# An antibody Fv against a helical face of bacteriohemerythrin

The site on bacteriohemerythrin posed a problem of mixed chemistry. Its helices exposed aromatic and aliphatic side chains close to acidic and basic ones, with further charges on an adjoining loop. An antibody Fv had to cover the nonpolar surface without stripping water from charged groups and leaving them unpaired.

Target sequence: MQRGSLKIEWDESLMTGNRIIDLQHKYLIDIINELAEAIEAGTAGSVISKIINLLKYYTLWHFEREEQCMERYKCPMAEQNKSAHGKFIETFESFQEEYRQSGGTEDIAMRMYTELTDWLVKHIKKIDMGIEPCIHSYESSKNGND

Starting Fv: VH: EVQLQESGAELMKPGASVKISCKATGYISSDNEIEWIKQRPGHSLEWIGEIDPKSGTTYYNEKVKGKVTFTADASSNTAYMQLSSLTSEDSAVYYCARAVSTQYYWGQGTTLTVSS VL: DIELTQSPATLSVTPGDSVSLSCRASQSVFFFLHWYQQKSHESPRLLIKYAVLLRSGIPSRFSGSGSGTDFTLSINSVETEDFGVYFCQQLDDDSFTFGGGTKLDIK

Predicted complex (target, then binder):
Amino acid sequence: MQRGSLKIEWDESLMTGNRIIDLQHKYLIDIINELAEAIEAGTAGSVISKIINLLKYYTLWHFEREEQCMERYKCPMAEQNKSAHGKFIETFESFQEEYRQSGGTEDIAMRMYTELTDWLVKHIKKIDMGIEPCIHSYESSKNGND
Amino acid sequence: EVQLQESGAELMKPGASVKISCKATGYISSDNEIEWIKQRPGHSLEWIGEIDPKSGTTYYNEKVKGKVTFTADASSNTAYMQLSSLTSEDSAVYYCARAVSTQYYWGQGTTLTVSS
Amino acid sequence: DIELTQSPATLSVTPGDSVSLSCRASQSVFFFLHWYQQKSHESPRLLIKYAVLLRSGIPSRFSGSGSGTDFTLSINSVETEDFGVYFCQQLDDDSFTFGGGTKLDIK
């Protein structure tokens, strides 16, 4: 709606350089695009609700993995990341409840989609891009005096 | 409409090499990997690996390292898989596949027969 | 590698029957599981993404459920065009392993 197309194209600007994290982000974007397609197609609210639930469970799973990685490698952005994840989940749950109470209106699904995509792109570019350099720095300090 | 067109069937002798192509036509989003999948007669599907057609970065299933080499020509939207030192175990249908947006497209398959 | 065990290997049914096909992973793959249908002499066709998301153009009699290690593909009221082989694929690790398949045959 806002850009003539709801879908996010995966490209190099979203790559963190960590293969596992990039794969997880790629799947997350794919599920978000499934939601976009369902909204554009006017799909039944029960189907949209299923995609929203999958996206929620996937996001929680991904966030936990990311936080564990940052903690393991003592990344300086670890607390900022965890705080941002918590705020996003609160926002997600608020939208999900609003969607349920409305009986599944397209307007609420569209707002949720827009908020998810805006947040995800900003989060990847601002926080998650630090993951691979952080891992490299940690591993280099272990091997620095061989 | 997106279509993946693979090269034709190949009959090869043991020890030879073969190169299979996969050409994409239609709308093609950038940066999506091209995957290769093997299926021997009466067997399941086996993921061989993938290539990023823009960067040329490859990932291979450990089971096929040293057997296959992927290349891509972005200007012709064509990916290639070369198999070397062919044996009867390489006789199979080889598919290419590619995600475009939320859709997943498969080539028609290339049948490779390795026979003495 | 993560192994996927599909059962049964062959399932013989009469059109109109409802069936369930099982895929079990050797370790949790969360929701990273796709289902494919392959008819004789054809390329595989993606039916379901991420265990539960039915693809556009696939009849609503198909559905997927499960997460973690146990997954089910269900077909309500099988039709003659549904006969073929069904494969699951995990996408959790980068071996991207397929199951051995379940052949759905006419009884």

Every structure and binding outcome described here was computed, and none was measured. Residues were numbered sequentially along each chain, not by an antibody scheme. Each step was compared with the parent sequence, the best design up to that point.

## The heavy-chain loops and the charged surface

Relative to the parent sequence, heavy-chain T102I with light-chain Y50E was predicted to bind far worse. Heavy-chain T102, in CDR-H3, had rested against target N33, E34 and E37, hydrogen bonding to E37. Light-chain Y50, in CDR-L2, had covered target Y27, D30, I31 and L54, hydrogen bonding to D30. The variant could not be placed reliably. Both edits removed a hydroxyl, and the glutamate would have faced an aspartate, so either could have been responsible.

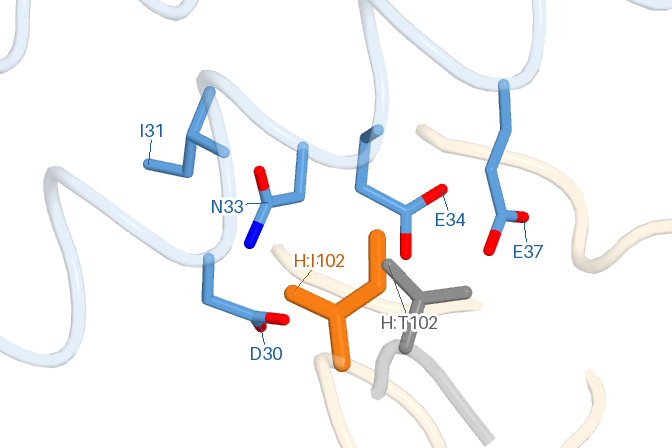
Heavy-chain T102I near target D30, N33, E34 and E37, with the variant laid onto the earlier pose (old side chain gray, new orange, target blue). Here and below, any dashes link polar atoms that lie close in one sampled model; the text follows the consensus of the predictions, so the two can differ.

The predicted outcome of heavy-chain Y59K/T102S was a large loss of binding. No dependable model of the complex emerged. Heavy-chain Y59, in CDR-H2, had lain against target R19, where a lysine would plausibly be repelled. Serine kept the hydroxyl of threonine but lacked its methyl group.

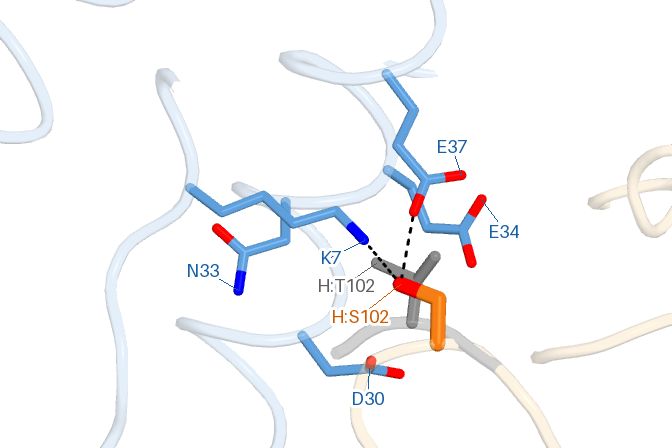
Heavy-chain T102S with target K7, D30, N33, E34 and E37.

Light-chain K49R/L91I was expected to leave the Fv binding much less tightly. In the parent sequence, framework residue K49 formed salt bridges with target D30 and E34, while L91 of CDR-L3 met target Y27 through packing and a backbone hydrogen bond. The variant's orientation was uncertain. Charge and hydrophobicity were conserved, which suggested sensitivity to shape at one or both positions.

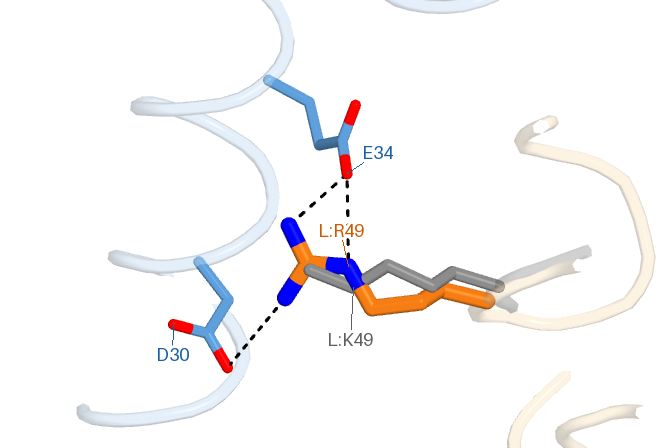
Light-chain K49R with target D30 and E34.

With heavy-chain Y27P/T102I installed, the Fv was predicted to be a far inferior binder. Heavy-chain position 27 had no lasting target contact before or after, although proline may have distorted CDR-H1. Heavy-chain I102 lay against target K26, Y27 and D30, away from the E37 that threonine had engaged. Light-chain D94 reached target I20, but light-chain L53 left target I51 and light-chain L91 lost its hydrogen bond, consistent with a displaced Fv.

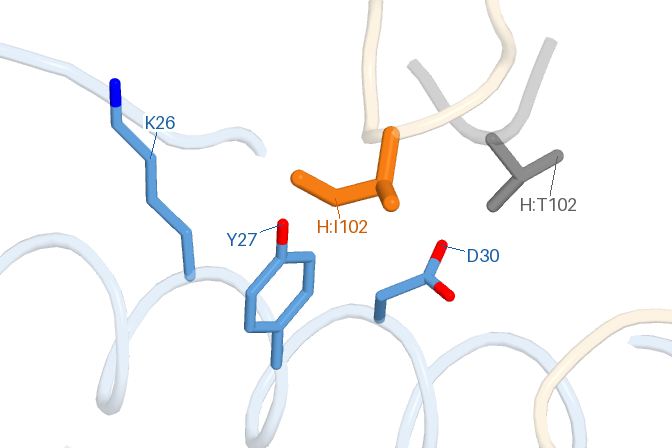
Heavy-chain T102I with target K26, Y27 and D30, the old binder laid onto the new pose.

Modelled engagement of the target by the heavy-chain Y59T/S101Y variant waned sharply, and no trustworthy pose was obtained. Threonine offered less surface to target R19 than the tyrosine had. In CDR-H3, a bulky ring replaced the serine that had hydrogen bonded to target K7, possibly crowding that spot.

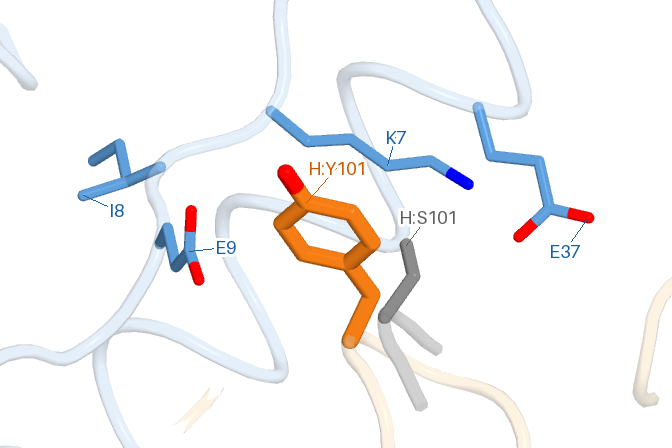
Heavy-chain S101Y with target K7, I8, E9 and E37.

Compared with the parent sequence, heavy-chain E50Q/S101E was predicted to bind worse. The new glutamate turned the hydrogen bond with target K7 into a salt bridge, but the glutamine only grazed target R19, with which heavy-chain E50 had been paired. The new ion pair apparently did not repay the lost one. None of the edits so far was retained.

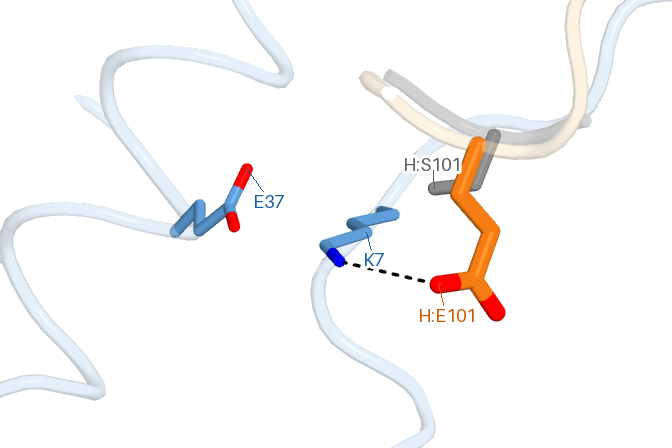
Heavy-chain S101E with target K7 and E37.

## CDR-L2 and CDR-L1 along the helices

The computed outcome of light-chain V52I/R55Q was a gain in binding. Isoleucine kept valine's contact with target K50, added a backbone hydrogen bond to it and reached target L54, which light-chain Y50 no longer touched. Glutamine replaced the salt bridge to target E34 with a hydrogen bond. A neutral donor may have sufficed because light-chain K49 already countered that charge. Both edits entered the parent sequence, their separate contributions unknown.

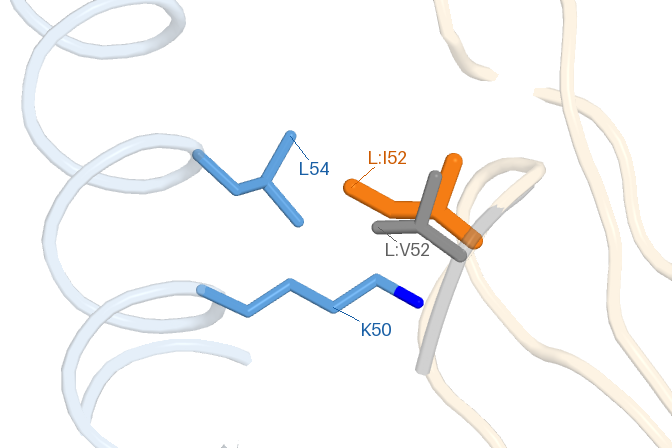
Light-chain V52I with target K50 and L54.

As modelled, light-chain F30W/Q55H left the target much less tightly bound. In CDR-L1, phenylalanine had fitted against target Y57, Y58 and W61, whereas the larger tryptophan missed Y58. Histidine did not maintain the bond to target E34. Either loss may have outweighed a new salt bridge between light-chain D92 and target R65.

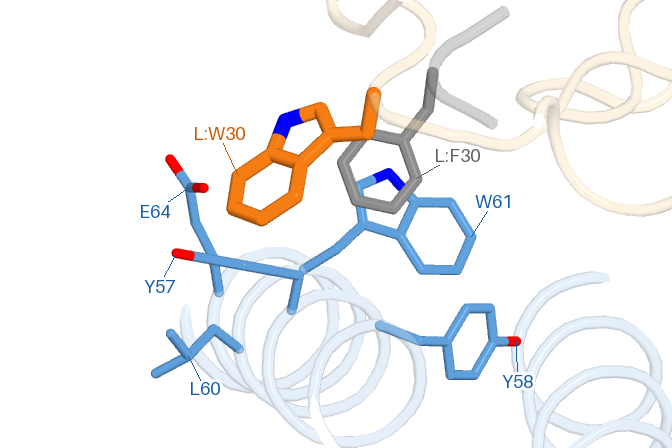
Light-chain F30W with target Y57, Y58, L60, W61 and E64.

Carrying heavy-chain S30I and light-chain F30Y, the Fv was expected to be an inferior binder. The heavy-chain edit removed only a glancing contact with target E9. The tyrosine hydrogen bonded to target R65 but, like tryptophan, gave up Y58, and light-chain I52 lost its bond to target K50. Unsubstituted phenylalanine therefore seemed the better fit for this aromatic cluster.

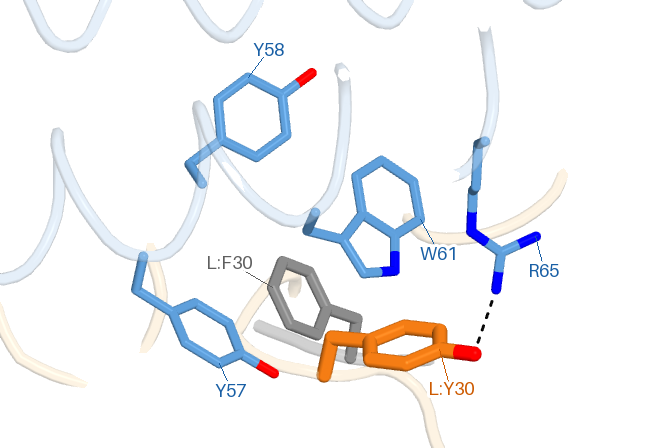
Light-chain F30Y with target Y57, Y58, W61 and R65.

## Around the target's N-terminal loop and R19

Predicted engagement by the variant combining heavy-chain D52Y and light-chain F31I intensified. The CDR-H2 aspartate had sat close to the like charge of target E12. Tyrosine removed that opposition and packed against target W10, E12 and M15. Heavy-chain S55 gained a hydrogen bond to E12, and light-chain D94 settled against target R19. In CDR-L1, isoleucine extended the contact from target L54 to Y57 and Y58. Charge relief and better packing were both plausible causes, and both edits were carried forward.

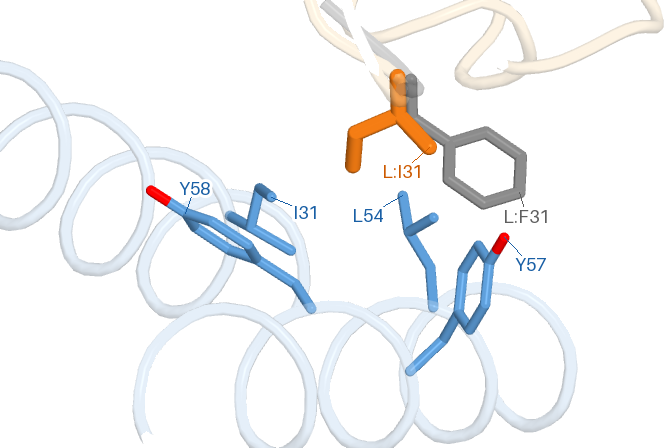
Light-chain F31I with target I31, L54, Y57 and Y58.

Relative to this new parent sequence, heavy-chain Y52N with light-chain D94E was expected to bind about the same. Asparagine made no persistent contact, heavy-chain S55 released target E12, and heavy-chain D31 moved away from the like-charged target D11. The CDR-L3 glutamate kept the salt bridge to target R19 and also reached I20. Unless these changes offset each other, the heavy-chain tyrosine's packing mattered less than its extent implied. Neither edit was kept.

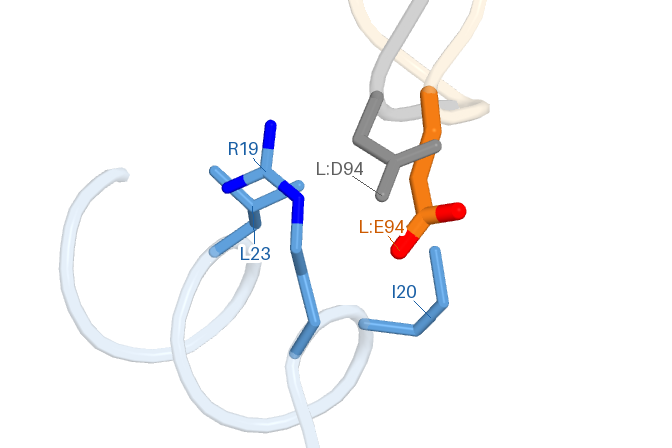
Light-chain D94E with target R19, I20 and L23.

A large loss of binding was the predicted outcome of light-chain L91W/F96L. Tryptophan still touched target Y27 but lacked the backbone hydrogen bond, and leucine lost phenylalanine's contact with target L23. Light-chain D93 gained contacts with target R19 and I20 while D94 stopped packing against R19, suggesting a rearranged CDR-L3. Light-chain I52 also lost its bond to target K50.

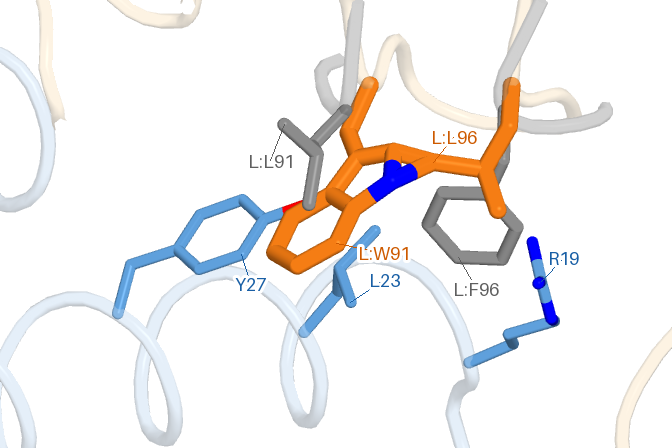
Light-chain L91W/F96L with target R19, L23 and Y27.

Light-chain D94E/F96P was predicted to leave the Fv binding about as tightly, and was not adopted. Glutamate packed against target R19 and I20, with a backbone hydrogen bond to R19 in place of the salt bridge. Heavy-chain D31 gained packing and a hydrogen bond with target E12, despite their like charges. Proline also abandoned target L23, so that contact appeared dispensable, making L91W the likelier culprit in the preceding step.

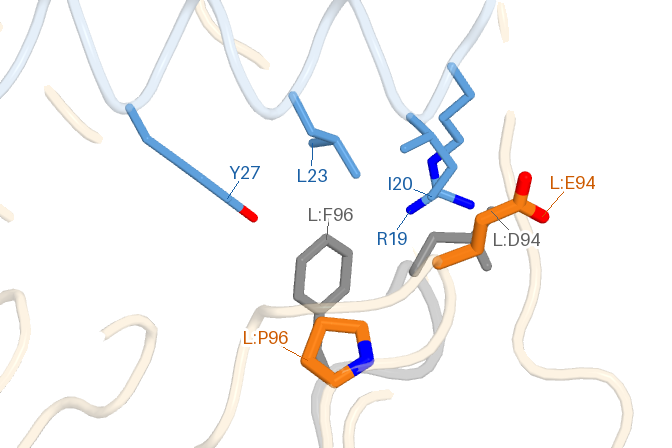
Light-chain D94E/F96P with target R19, I20, L23 and Y27.

## The nonpolar patch from target Y27 to W61

With light-chain F32L/I52P installed, the Fv was predicted to be a superior binder. Leucine touched the same target residues as phenylalanine: Y27, Y58 and W61. Proline kept target L54 but relinquished K50. Heavy-chain D31 hydrogen bonded to the backbone of target E12, near its like charge, as it had in the preceding step without net benefit. The contacts did not explain the gain. Both edits joined the parent sequence.

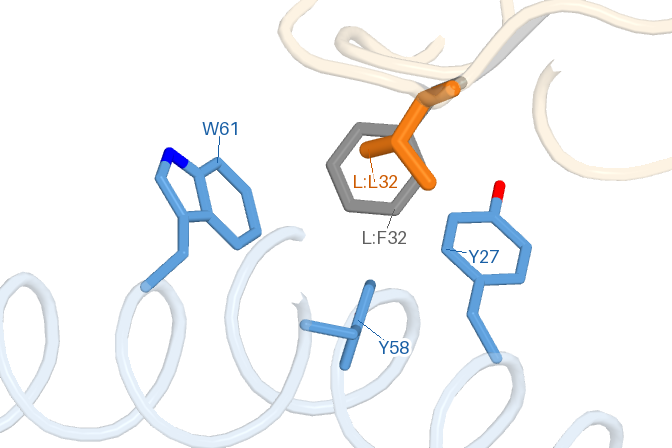
Light-chain F32L with target Y27, Y58 and W61.

Computed engagement waned for heavy-chain S30K with light-chain Y50V. Neither heavy-chain side chain contacted the target consistently. Valine merely brushed target I31 and L54, forfeiting tyrosine's packing and its hydrogen bond to target D30, which was the likelier cause. Heavy-chain D31 and Y52 and light-chain S67 also lost hydrogen bonds, while heavy-chain T57 and Y59 gained contacts with target E12 and M15, respectively.

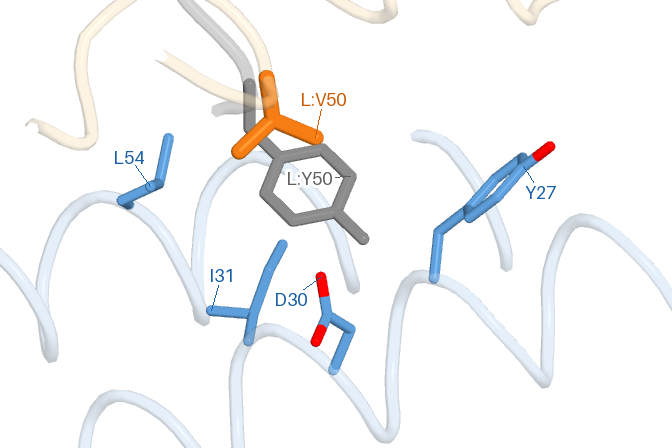
Light-chain Y50V with target Y27, D30, I31 and L54.

Against the parent sequence, light-chain L32I/P52N was predicted to bind about equally and was not retained. Isoleucine preserved the packing on target Y27, Y58 and W61. Asparagine scarcely reached target L54 and light-chain I31 withdrew from it, but light-chain Y50 regained it, perhaps compensating. Heavy-chain D31 lost its bond to target E12, again suggesting that this bond mattered little.

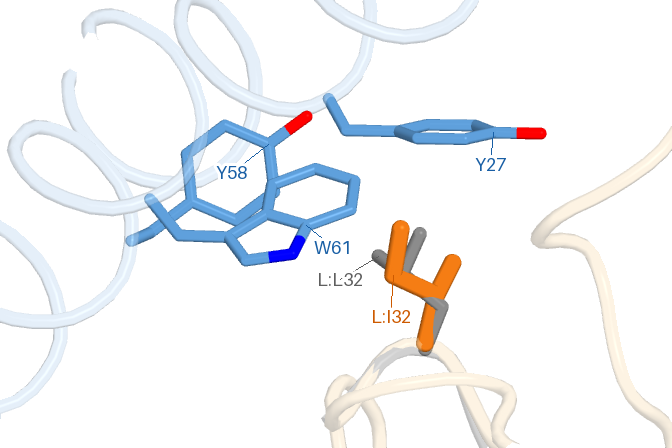
Light-chain L32I with target Y27, Y58 and W61.

## The interface as a whole

The best design carried heavy-chain D52Y and light-chain F31I/F32L/V52P/R55Q. It was predicted to bind far better than the starting Fv, through a confidently modelled interface.

Final Fv: VH: EVQLQESGAELMKPGASVKISCKATGYISSDNEIEWIKQRPGHSLEWIGEIYPKSGTTYYNEKVKGKVTFTADASSNTAYMQLSSLTSEDSAVYYCARAVSTQYYWGQGTTLTVSS VL: DIELTQSPATLSVTPGDSVSLSCRASQSVFILLHWYQQKSHESPRLLIKYAPLLQSGIPSRFSGSGSGTDFTLSINSVETEDFGVYFCQQLDDDSFTFGGGTKLDIK

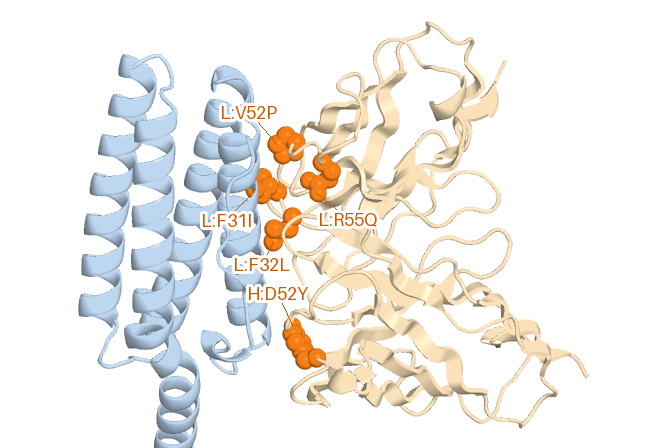
The final complex, with the target pale blue, the binder pale orange and side chains differing from the start as orange spheres.

Because edits came in pairs, individual preferences remained inferences. Over the target's nonpolar patch, the predictions favored phenylalanine at light-chain 30, branched aliphatic side chains at 31 and 32, and leucine at 91. At light-chain 50 they favored tyrosine, which combined packing with a hydrogen bond to target D30. Light-chain 52 and 96 appeared more tolerant.

Among the charges, the predictions favored keeping light-chain K49 for target D30 and E34, with glutamine at light-chain 55. Target E37 was best served by heavy-chain T102, and target K7 by heavy-chain S101. Target R19 suited heavy-chain E50 and Y59 together with either acid at light-chain 94, while a neutral residue was preferred at heavy-chain 52 beside target E12. The changes to avoid were enlarging light-chain F30, reshaping light-chain L91, and replacing light-chain Y50 or heavy-chain Y59 or T102, since every variant that did so was predicted to bind worse.